User: The target is the bacterial molybdopterin synthase catalytic subunit: MIAEITRAKIDGWRFDLRAHPQPQAGAEVVFTGVVRDTEGGRRIGALVYEHYEGMAQKELEKLALGAAERFGILDLRCVHRVGVIPVHEAAIVVLVRSKHRAEGFAAASWFMDRLKEVVPIWKTGSREA

The starting nanobody, numbered sequentially along its chain, is: QVQLVESGGGLVQAGGTLKLSCAASGSNLNFVVMAWYRQAPGKQRELVASIARTGSIYYADSVKGRFTISKDNAENTLYLRMNSLKPEDTAVYYCKAIIQVRGDNYAYWGQGTQVTVSS

Predicted structure:
């Protein structure tokens, strides 16, 4: 599985994103999207995310495979958390493995931009601090 | 500022056809996905069809082969063409959009349009 959506905490130890060895990799780029303590100018204790079950998973997988093809990286693996996510906890972790660093950074950046544009995961609200 | 307005509902005999429209208005409408939901009396609102920005389409099993979702990006309008209508399709039909606003995605709903299919 190259992409996962879960309600479970994904911090500390990533969802075994390195379970598949990649001995050709000379670079790993890791991006972690973390919930900040403000939303819309107000302090918060958590953000609430929901998703279109099924479609979000499919679009996320398609995007991960597309990044690999587009940038010539070795792989891209990710896990996105949904539900109630406390401040300072990770909402998403992305691992990009590539031969060299330039394509790794480019792929990670492109993937995050496209994820926000095409994957149906959204904020439904926040909770007080 | 985002507003979704459905139209095209009405009364139709079983076997008939209707085309629903959902016009979106607002500034900088960056759609991630648009969808049609319906709610029959005494039932929960259910997803009918959705279309992602990528062009990926989903249909509920109960409407596959009969309904077609499409979107006009130039007019910011979502459509649902409903063929071979059945009394079971009677419901209020709602437009929903997931829109990216300043890097974050949010859900917006229309007010709905009534579809009534008589036997």
């Amino acid at each position: 599985m190259i992409a996962e959506i879960t309600r479970a905490k994904i911090d500390g130890w990533r969802f075994d994103l390195r379970a598949h060895p990649q001995p050709q990799a000379g670079a790993e780029v890791v991006f972690t999207g973390v919930v900040r303590d403000t939303e819309g100018g107000r302090r918060i204790g958590a953000l609430v995310y929901e998703h279109y079950e099924g479609m979000a998973q499919k679009e996320l997988e398609k995007l991960a495979l597309g990044a690999a093809e587009r940038f010539g990286i070795l792989d891209l693996r990710c896990v996105h958390r949904v539900g109630v996510i406390p401040v300072h906890e990770a909402a998403i972790v992305v691992l990009v493995r590539s031969k060299h660093r330039a394509e790794g950074f480019a792929a990670a950046s492109w993937f995050m931009d496209r994820l926000k544009e095409v994957v149906p995961i959204w904020k439904t609200g926040s909770r007080e601090a | 500022q985002v507003q979704l307005v459905e139209s095209g509902g009405g009364l139709v005999q079983a076997g008939g056809t209707l085309k629903l429209s959902c016009a979106a208005s607002g500034s900088n409408l960056n759609f991630v996905v648009m969808a049609w939901y319906r709610q029959a009396p005494g039932k929960q609102r259910e997803l009918v069809a959705s279309i992602a920005r990528t062009g990926s389409i989903y249909y509920a099993d109960s409407v596959k082969g009969r309904f077609t979702i499409s979107k006009d990006n130039a007019e910011n309008t979502l459509y649902l063409r409903m063929n071979s209508l059945k009394p079971e399709d009677t419901a209020v039909y709602y437009c929903k959009a997931i829109i990216q606003v300043r890097g974050d995605n949010y859900a917006y709903w229309g007010q709905g349009t009534q579809v009534t299919v008589s036997s």

Model: Every structure and binding outcome here is computed, and none is measured.

User: Does the binder bind the target better with Asp104→Gln?

Model: No, it is predicted to bind far worse. Asp104, in CDR3, forms salt bridges with the target's Lys116 and Lys123. Neutral glutamine cannot pair with those charges, which may be why no reliable complex emerges. The starting design remains the current lead.

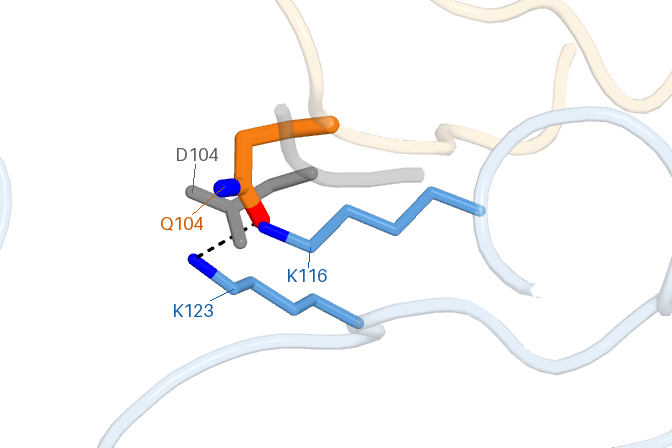
Asp104→Gln, with the old side chain in gray, the new one in orange, and target Lys116 and Lys123 in blue. The close-ups each come from a single predicted structure, whose polar contacts are dashed; the text counts only contacts that most of the models share.

User: How does Ala52→Leu fare against the current lead?

Model: It fares better in the predictions and becomes the lead. In CDR2, alanine touches target Met55, whereas leucine reaches target Glu59 and Pro120. Binder Tyr58 takes over the Met55 contact, and binder Thr54 stops packing against Glu59. The larger hydrophobic side chain probably fills space that alanine leaves empty.

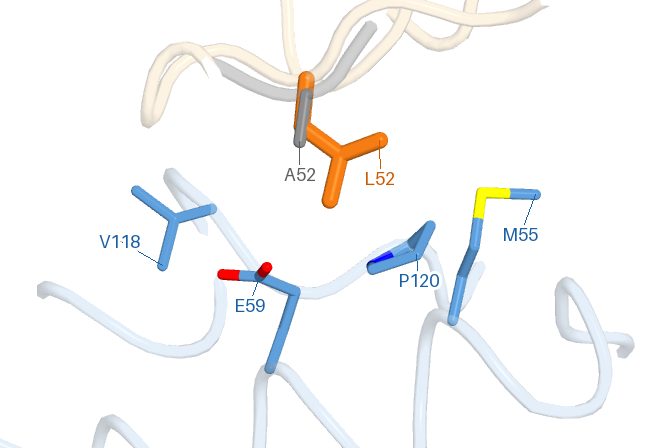
Ala52→Leu among target Met55, Glu59, Val118 and Pro120.

User: Quick question: do Val32→Phe, Asp104→Gly and Tyr106→Leu together improve binding?

Model: No, predicted binding is far worse. In the lead, Val32 of CDR1 rests against target Glu117 and Val118, Asp104 pairs with target Lys123, and Tyr106 lies along that lysine while hydrogen-bonding to target Glu39. The variant has no convincing placement, and this round cannot single out a culprit.

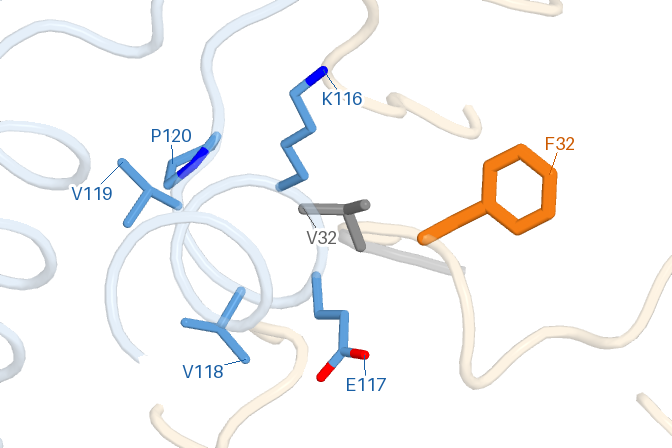
Val32→Phe laid onto the earlier design's pose, beside target Lys116 through Pro120.

User: Does the binder do better with Val32→Tyr alone?

Model: No, it is predicted to do far worse. Valine fits against target Glu117 and Val118, but with tyrosine the binding mode becomes uncertain. An aromatic ring is probably too bulky so close to this target helix.

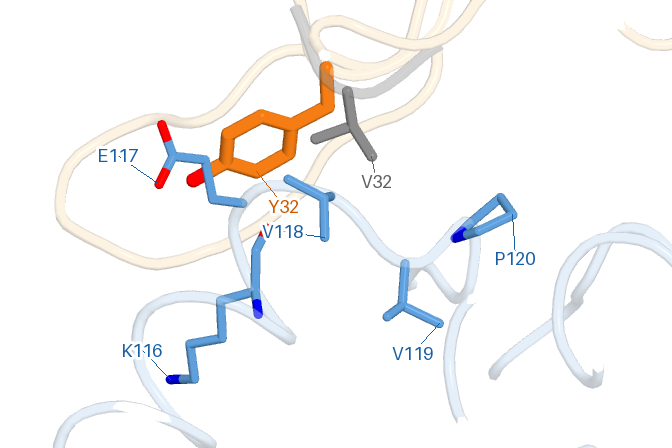
Val32→Tyr beside target Lys116 through Pro120.

User: How does Arg53→Leu compare?

Model: It fares worse in the model. This CDR2 arginine leans on target Glu117, while leucine only grazes Glu117 and Val118. A long, positive side chain may suit the acidic neighbor better than a shorter hydrophobic one.

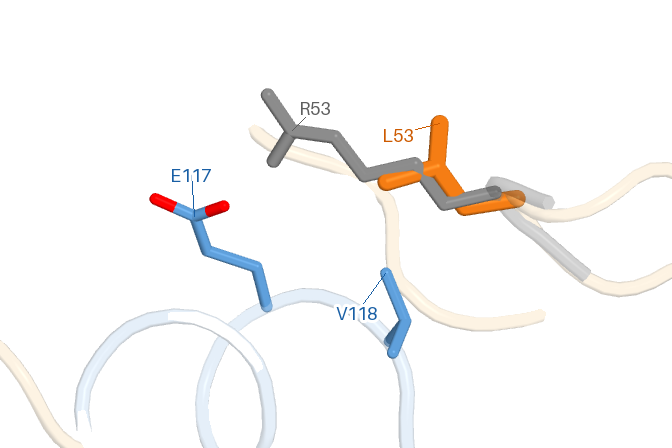
Arg53→Leu near target Glu117 and Val118.

User: Does Asp104→Gln help now that the binder carries Leu52?

Model: No, computed binding is again far worse. Aspartate holds a salt bridge to target Lys123 in this lead, and glutamine yields no dependable pose. That attraction seems to outweigh any repulsion from the target's nearby Glu39.

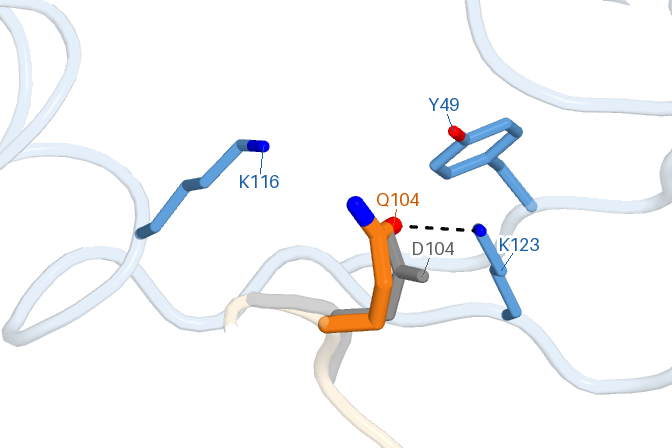
Asp104→Gln with target Tyr49, Lys116 and Lys123.

User: Is binding better with Asn30→Arg, Tyr58→Asp and Gln100→Leu?

Model: Yes, it is predicted to be better, and all three join the lead. In CDR1, Asn30 has no steady contact, but arginine forms a salt bridge with target Glu117. In CDR3, Leu100 keeps glutamine's contact with target Lys116 and adds Glu117, plausibly along their hydrocarbon stems. In CDR2, Asp58 trades packing against target Met55 for a hydrogen bond to target Tyr52.

Elsewhere, binder Ser50, Leu52 and Thr54 gain packing against target Tyr52, Met55 and Glu59 respectively, while binder Arg53 leaves Glu117. The credit belongs to the combination.

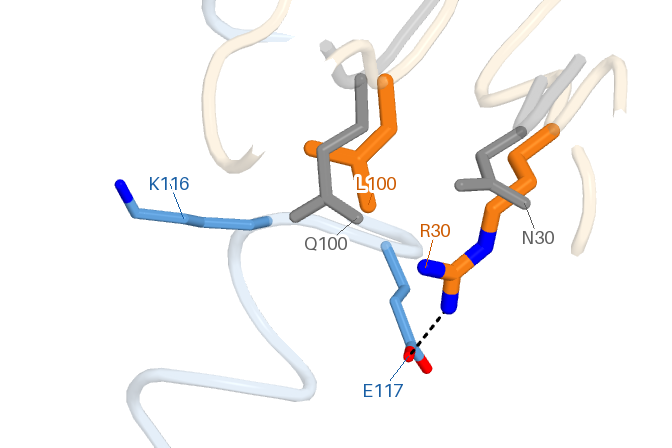
Gln100→Leu and Asn30→Arg beside target Lys116 and Glu117.

User: How does Val32→Phe fare by itself on this lead?

Model: It fares far worse, with no trustworthy complex predicted. Valine nestles against target Glu117, Val118 and Pro120. Phenylalanine lacks tyrosine's hydroxyl yet also fails, which points to the ring's size.

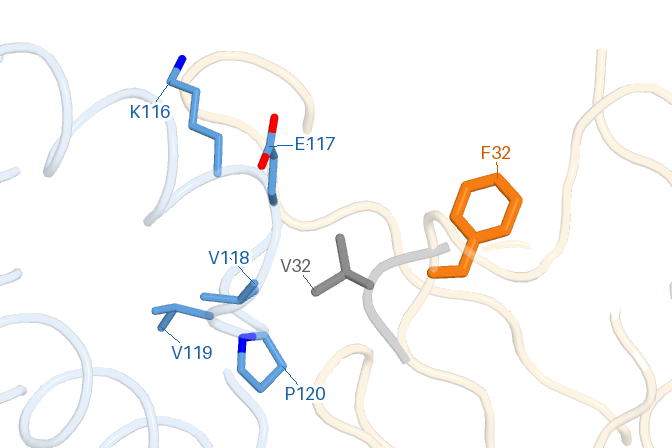
Val32→Phe superimposed on the earlier design's pose, with target Lys116 through Pro120.

User: Quick question: does Leu52→Ile strengthen binding?

Model: No, modelled binding weakens. Leucine touches the target's Tyr52, Met55, Glu59 and Pro120. Isoleucine keeps only Met55 and Glu59, and binder Ser56 loses its hydrogen bond to Glu59. The two are the same size, so branching next to the backbone likely fits less well.

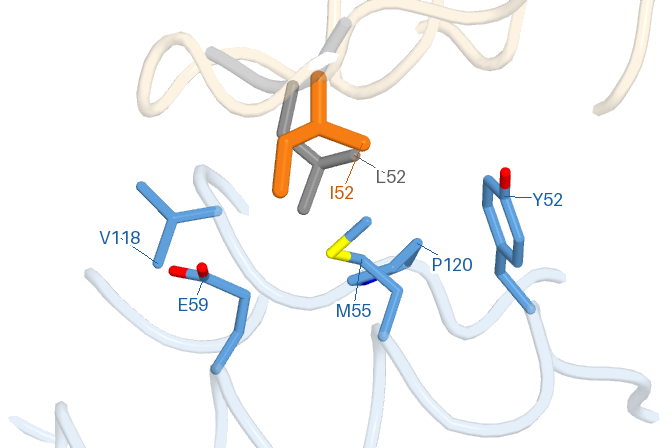
Binder Leu52→Ile among target Tyr52, Met55, Glu59, Val118 and Pro120.

User: Does the nanobody bind better with Phe31→Asn, Asp104→Arg and Asn105→His?

Model: No, the prediction is far worse, with no clear docking position. Phe31 only brushes target Glu117, but Asp104 pairs with target Lys116 and Lys123, which arginine would be expected to repel. Asn105 hydrogen-bonds to the target backbone at Lys116 and Ile121, touches Trp122, and pairs backbone to backbone with Lys123. Either CDR3 mutation could be costly, but this round does not separate them.

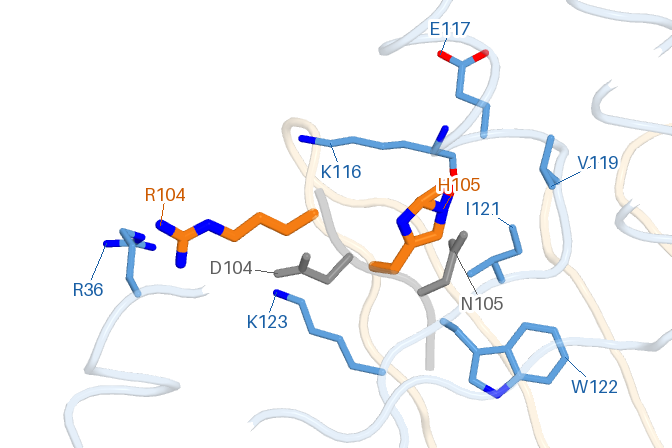
Asn105→His and Asp104→Arg with target residues including Lys116, Ile121, Trp122 and Lys123.

User: How does Arg53→Lys compare with the current lead?

Model: It fares about equally in the predictions, so arginine stays. Both side chains sit near the like charge of target Arg114, and the swap preserves the long, positive character that leucine lacks.

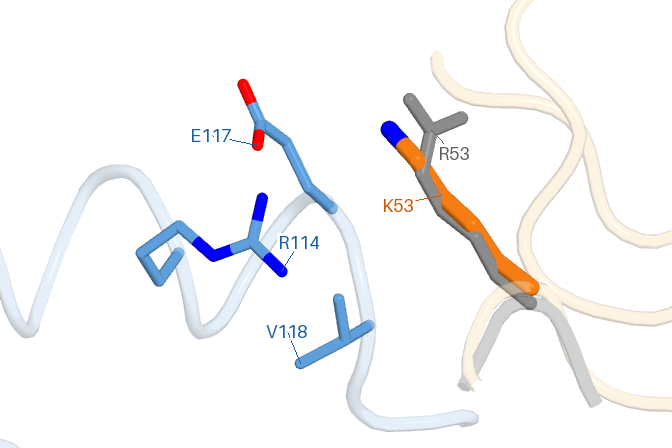
Arg53→Lys near target Arg114, Glu117 and Val118.

User: Does Ile98→Tyr raise affinity?

Model: No, predicted binding falls sharply. Ile98, in CDR3, lies against target Trp122, and the tyrosine variant cannot be placed with confidence. Aromatic rings can stack, but there may be no room for one here.

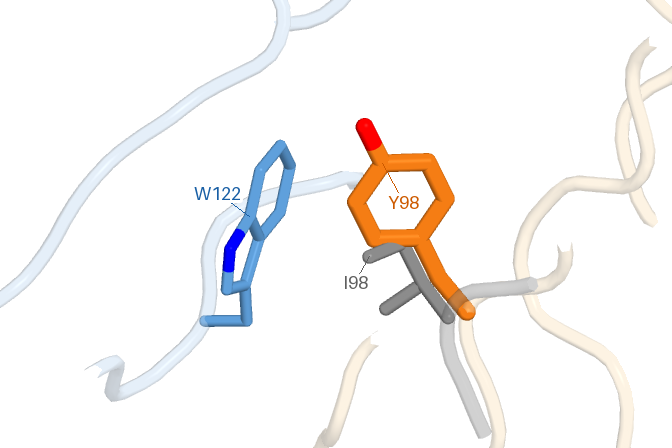
Ile98→Tyr beside target Trp122.

User: Is binding better with Arg30→Leu, Asp104→Glu and Ala107→Val?

Model: No, it is predicted to be worse. Leu30 touches target Glu117 but gives up the salt bridge, and binder Arg53 returns to that glutamate. Glu104 still pairs with target Lys116 and Lys123, and Val107, like alanine, meets target Trp122. The lost salt bridge is a plausible cause, though no mutation is isolated.

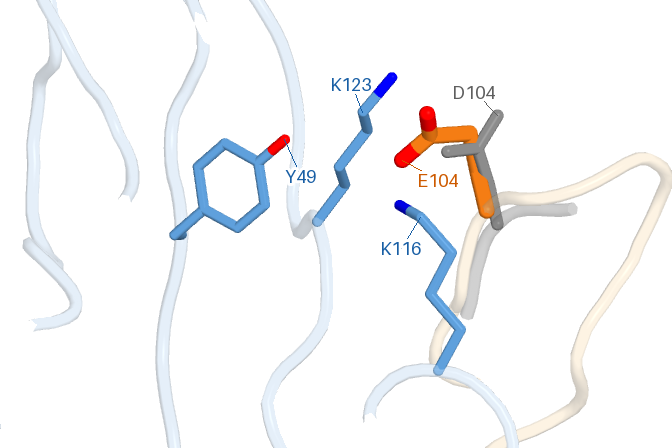
Asp104→Glu with target Tyr49, Lys116 and Lys123.

User: How does the variant with Ser50→Thr, Thr54→Ile and Asp104→Phe fare?

Model: It fares far worse in the model, which finds no credible pose. In the lead, Ser50 hydrogen-bonds to target Tyr52, and Thr54 to target Glu59 while also touching Val118. Isoleucine lacks Thr54's hydroxyl, and phenylalanine cannot replace Asp104's salt bridges. Earlier rounds suggest that losing this charge could be enough alone.

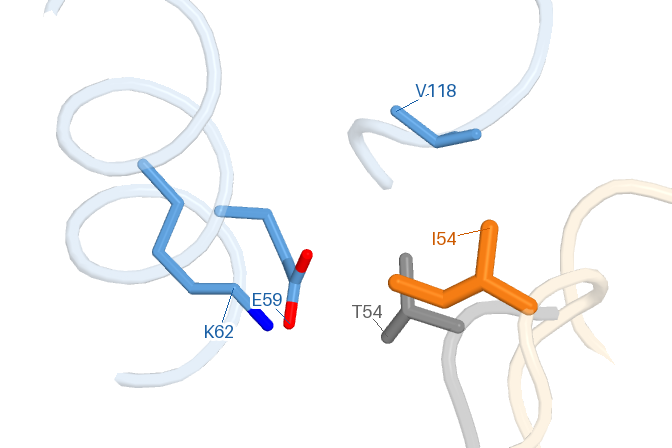
Thr54→Ile near target Glu59, Lys62 and Val118.

User: Quick question: does Ala107→Pro improve binding?

Model: Yes, predicted binding goes up, and proline is carried forward. Both residues rest on target Trp122, and binder Arg53 regains contact with target Glu117. The contacts explain little here, though proline may stiffen CDR3 in a useful shape.

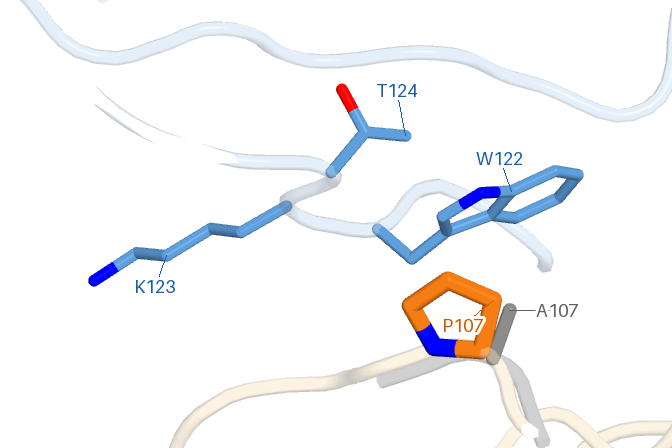
Ala107→Pro beside target Trp122, Lys123 and Thr124.

User: Does the binder bind better with Val32→Lys?

Model: No, it is expected to bind far worse, and its position is unresolved. Valine sits against target Glu117 and Val118. Lysine could in principle pair with the glutamate, but like the aromatic rings it probably overfills the space.

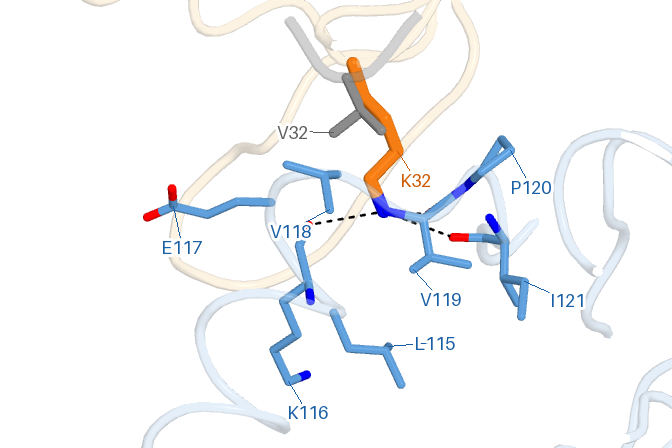
Val32→Lys beside target Leu115 through Ile121.

User: How does Val33→Ala fare against the current lead?

Model: It fares better in the predictions and is kept. This CDR1 valine touches target Tyr52 and Pro120, while alanine retains only Tyr52. Binder Tyr37 gains a hydrogen bond to that tyrosine as binder Ser50 loses one. Binder Lys96 and Pro107 pick up target Trp122 and Thr124 respectively, and binder Arg53 leaves target Glu117. The smaller side chain may let the nanobody settle closer to the target strand.

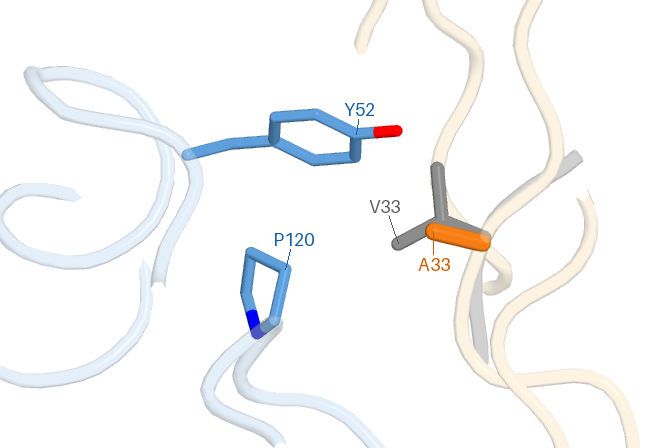
Val33→Ala beside target Tyr52 and Pro120.

User: Which design is best overall?

Model: The design carrying Asn30→Arg, Val33→Ala, Ala52→Leu, Tyr58→Asp, Gln100→Leu and Ala107→Pro is predicted to bind far better than the start, with a confidently modelled interface: QVQLVESGGGLVQAGGTLKLSCAASGSNLRFVAMAWYRQAPGKQRELVASILRTGSIDYADSVKGRFTISKDNAENTLYLRMNSLKPEDTAVYYCKAIILVRGDNYPYWGQGTQVTVSS

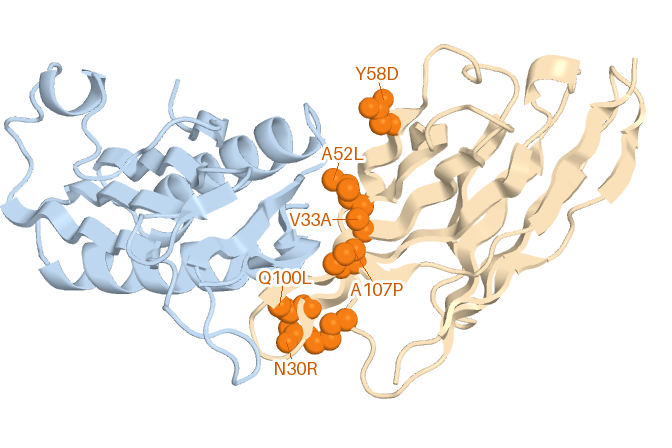
The final complex, with the target pale blue, the binder pale orange, and side chains that differ from the start as orange spheres.

User: What does this target want from a binder?

Model: The predictions favor a CDR3 lying along the target's strand from Ile121 to Thr124. Binder position 104 supplies a negative charge for target Lys116 and Lys123, Asn105 bonds to the target backbone, and Tyr106 reaches target Glu39. Nonpolar Ile98 and Pro107 cover target Trp122.

Around the target helix bearing Glu117, the favored binder has a compact Val32, with Arg30 and Leu100 adding a salt bridge and packing, though their benefit is seen only together with Asp58. In CDR2, leucine at 52 spans target Met55, Glu59 and Pro120, while the Thr54 and Ser56 hydroxyls bond to Glu59. Position 53 does better with arginine or lysine than leucine. A small Ala33 and framework Tyr37 and Leu47 accommodate the target's Tyr52.

The predictions disfavor large side chains at binder position 32, tyrosine at 98, isoleucine at 52, and removing the negative charge at 104.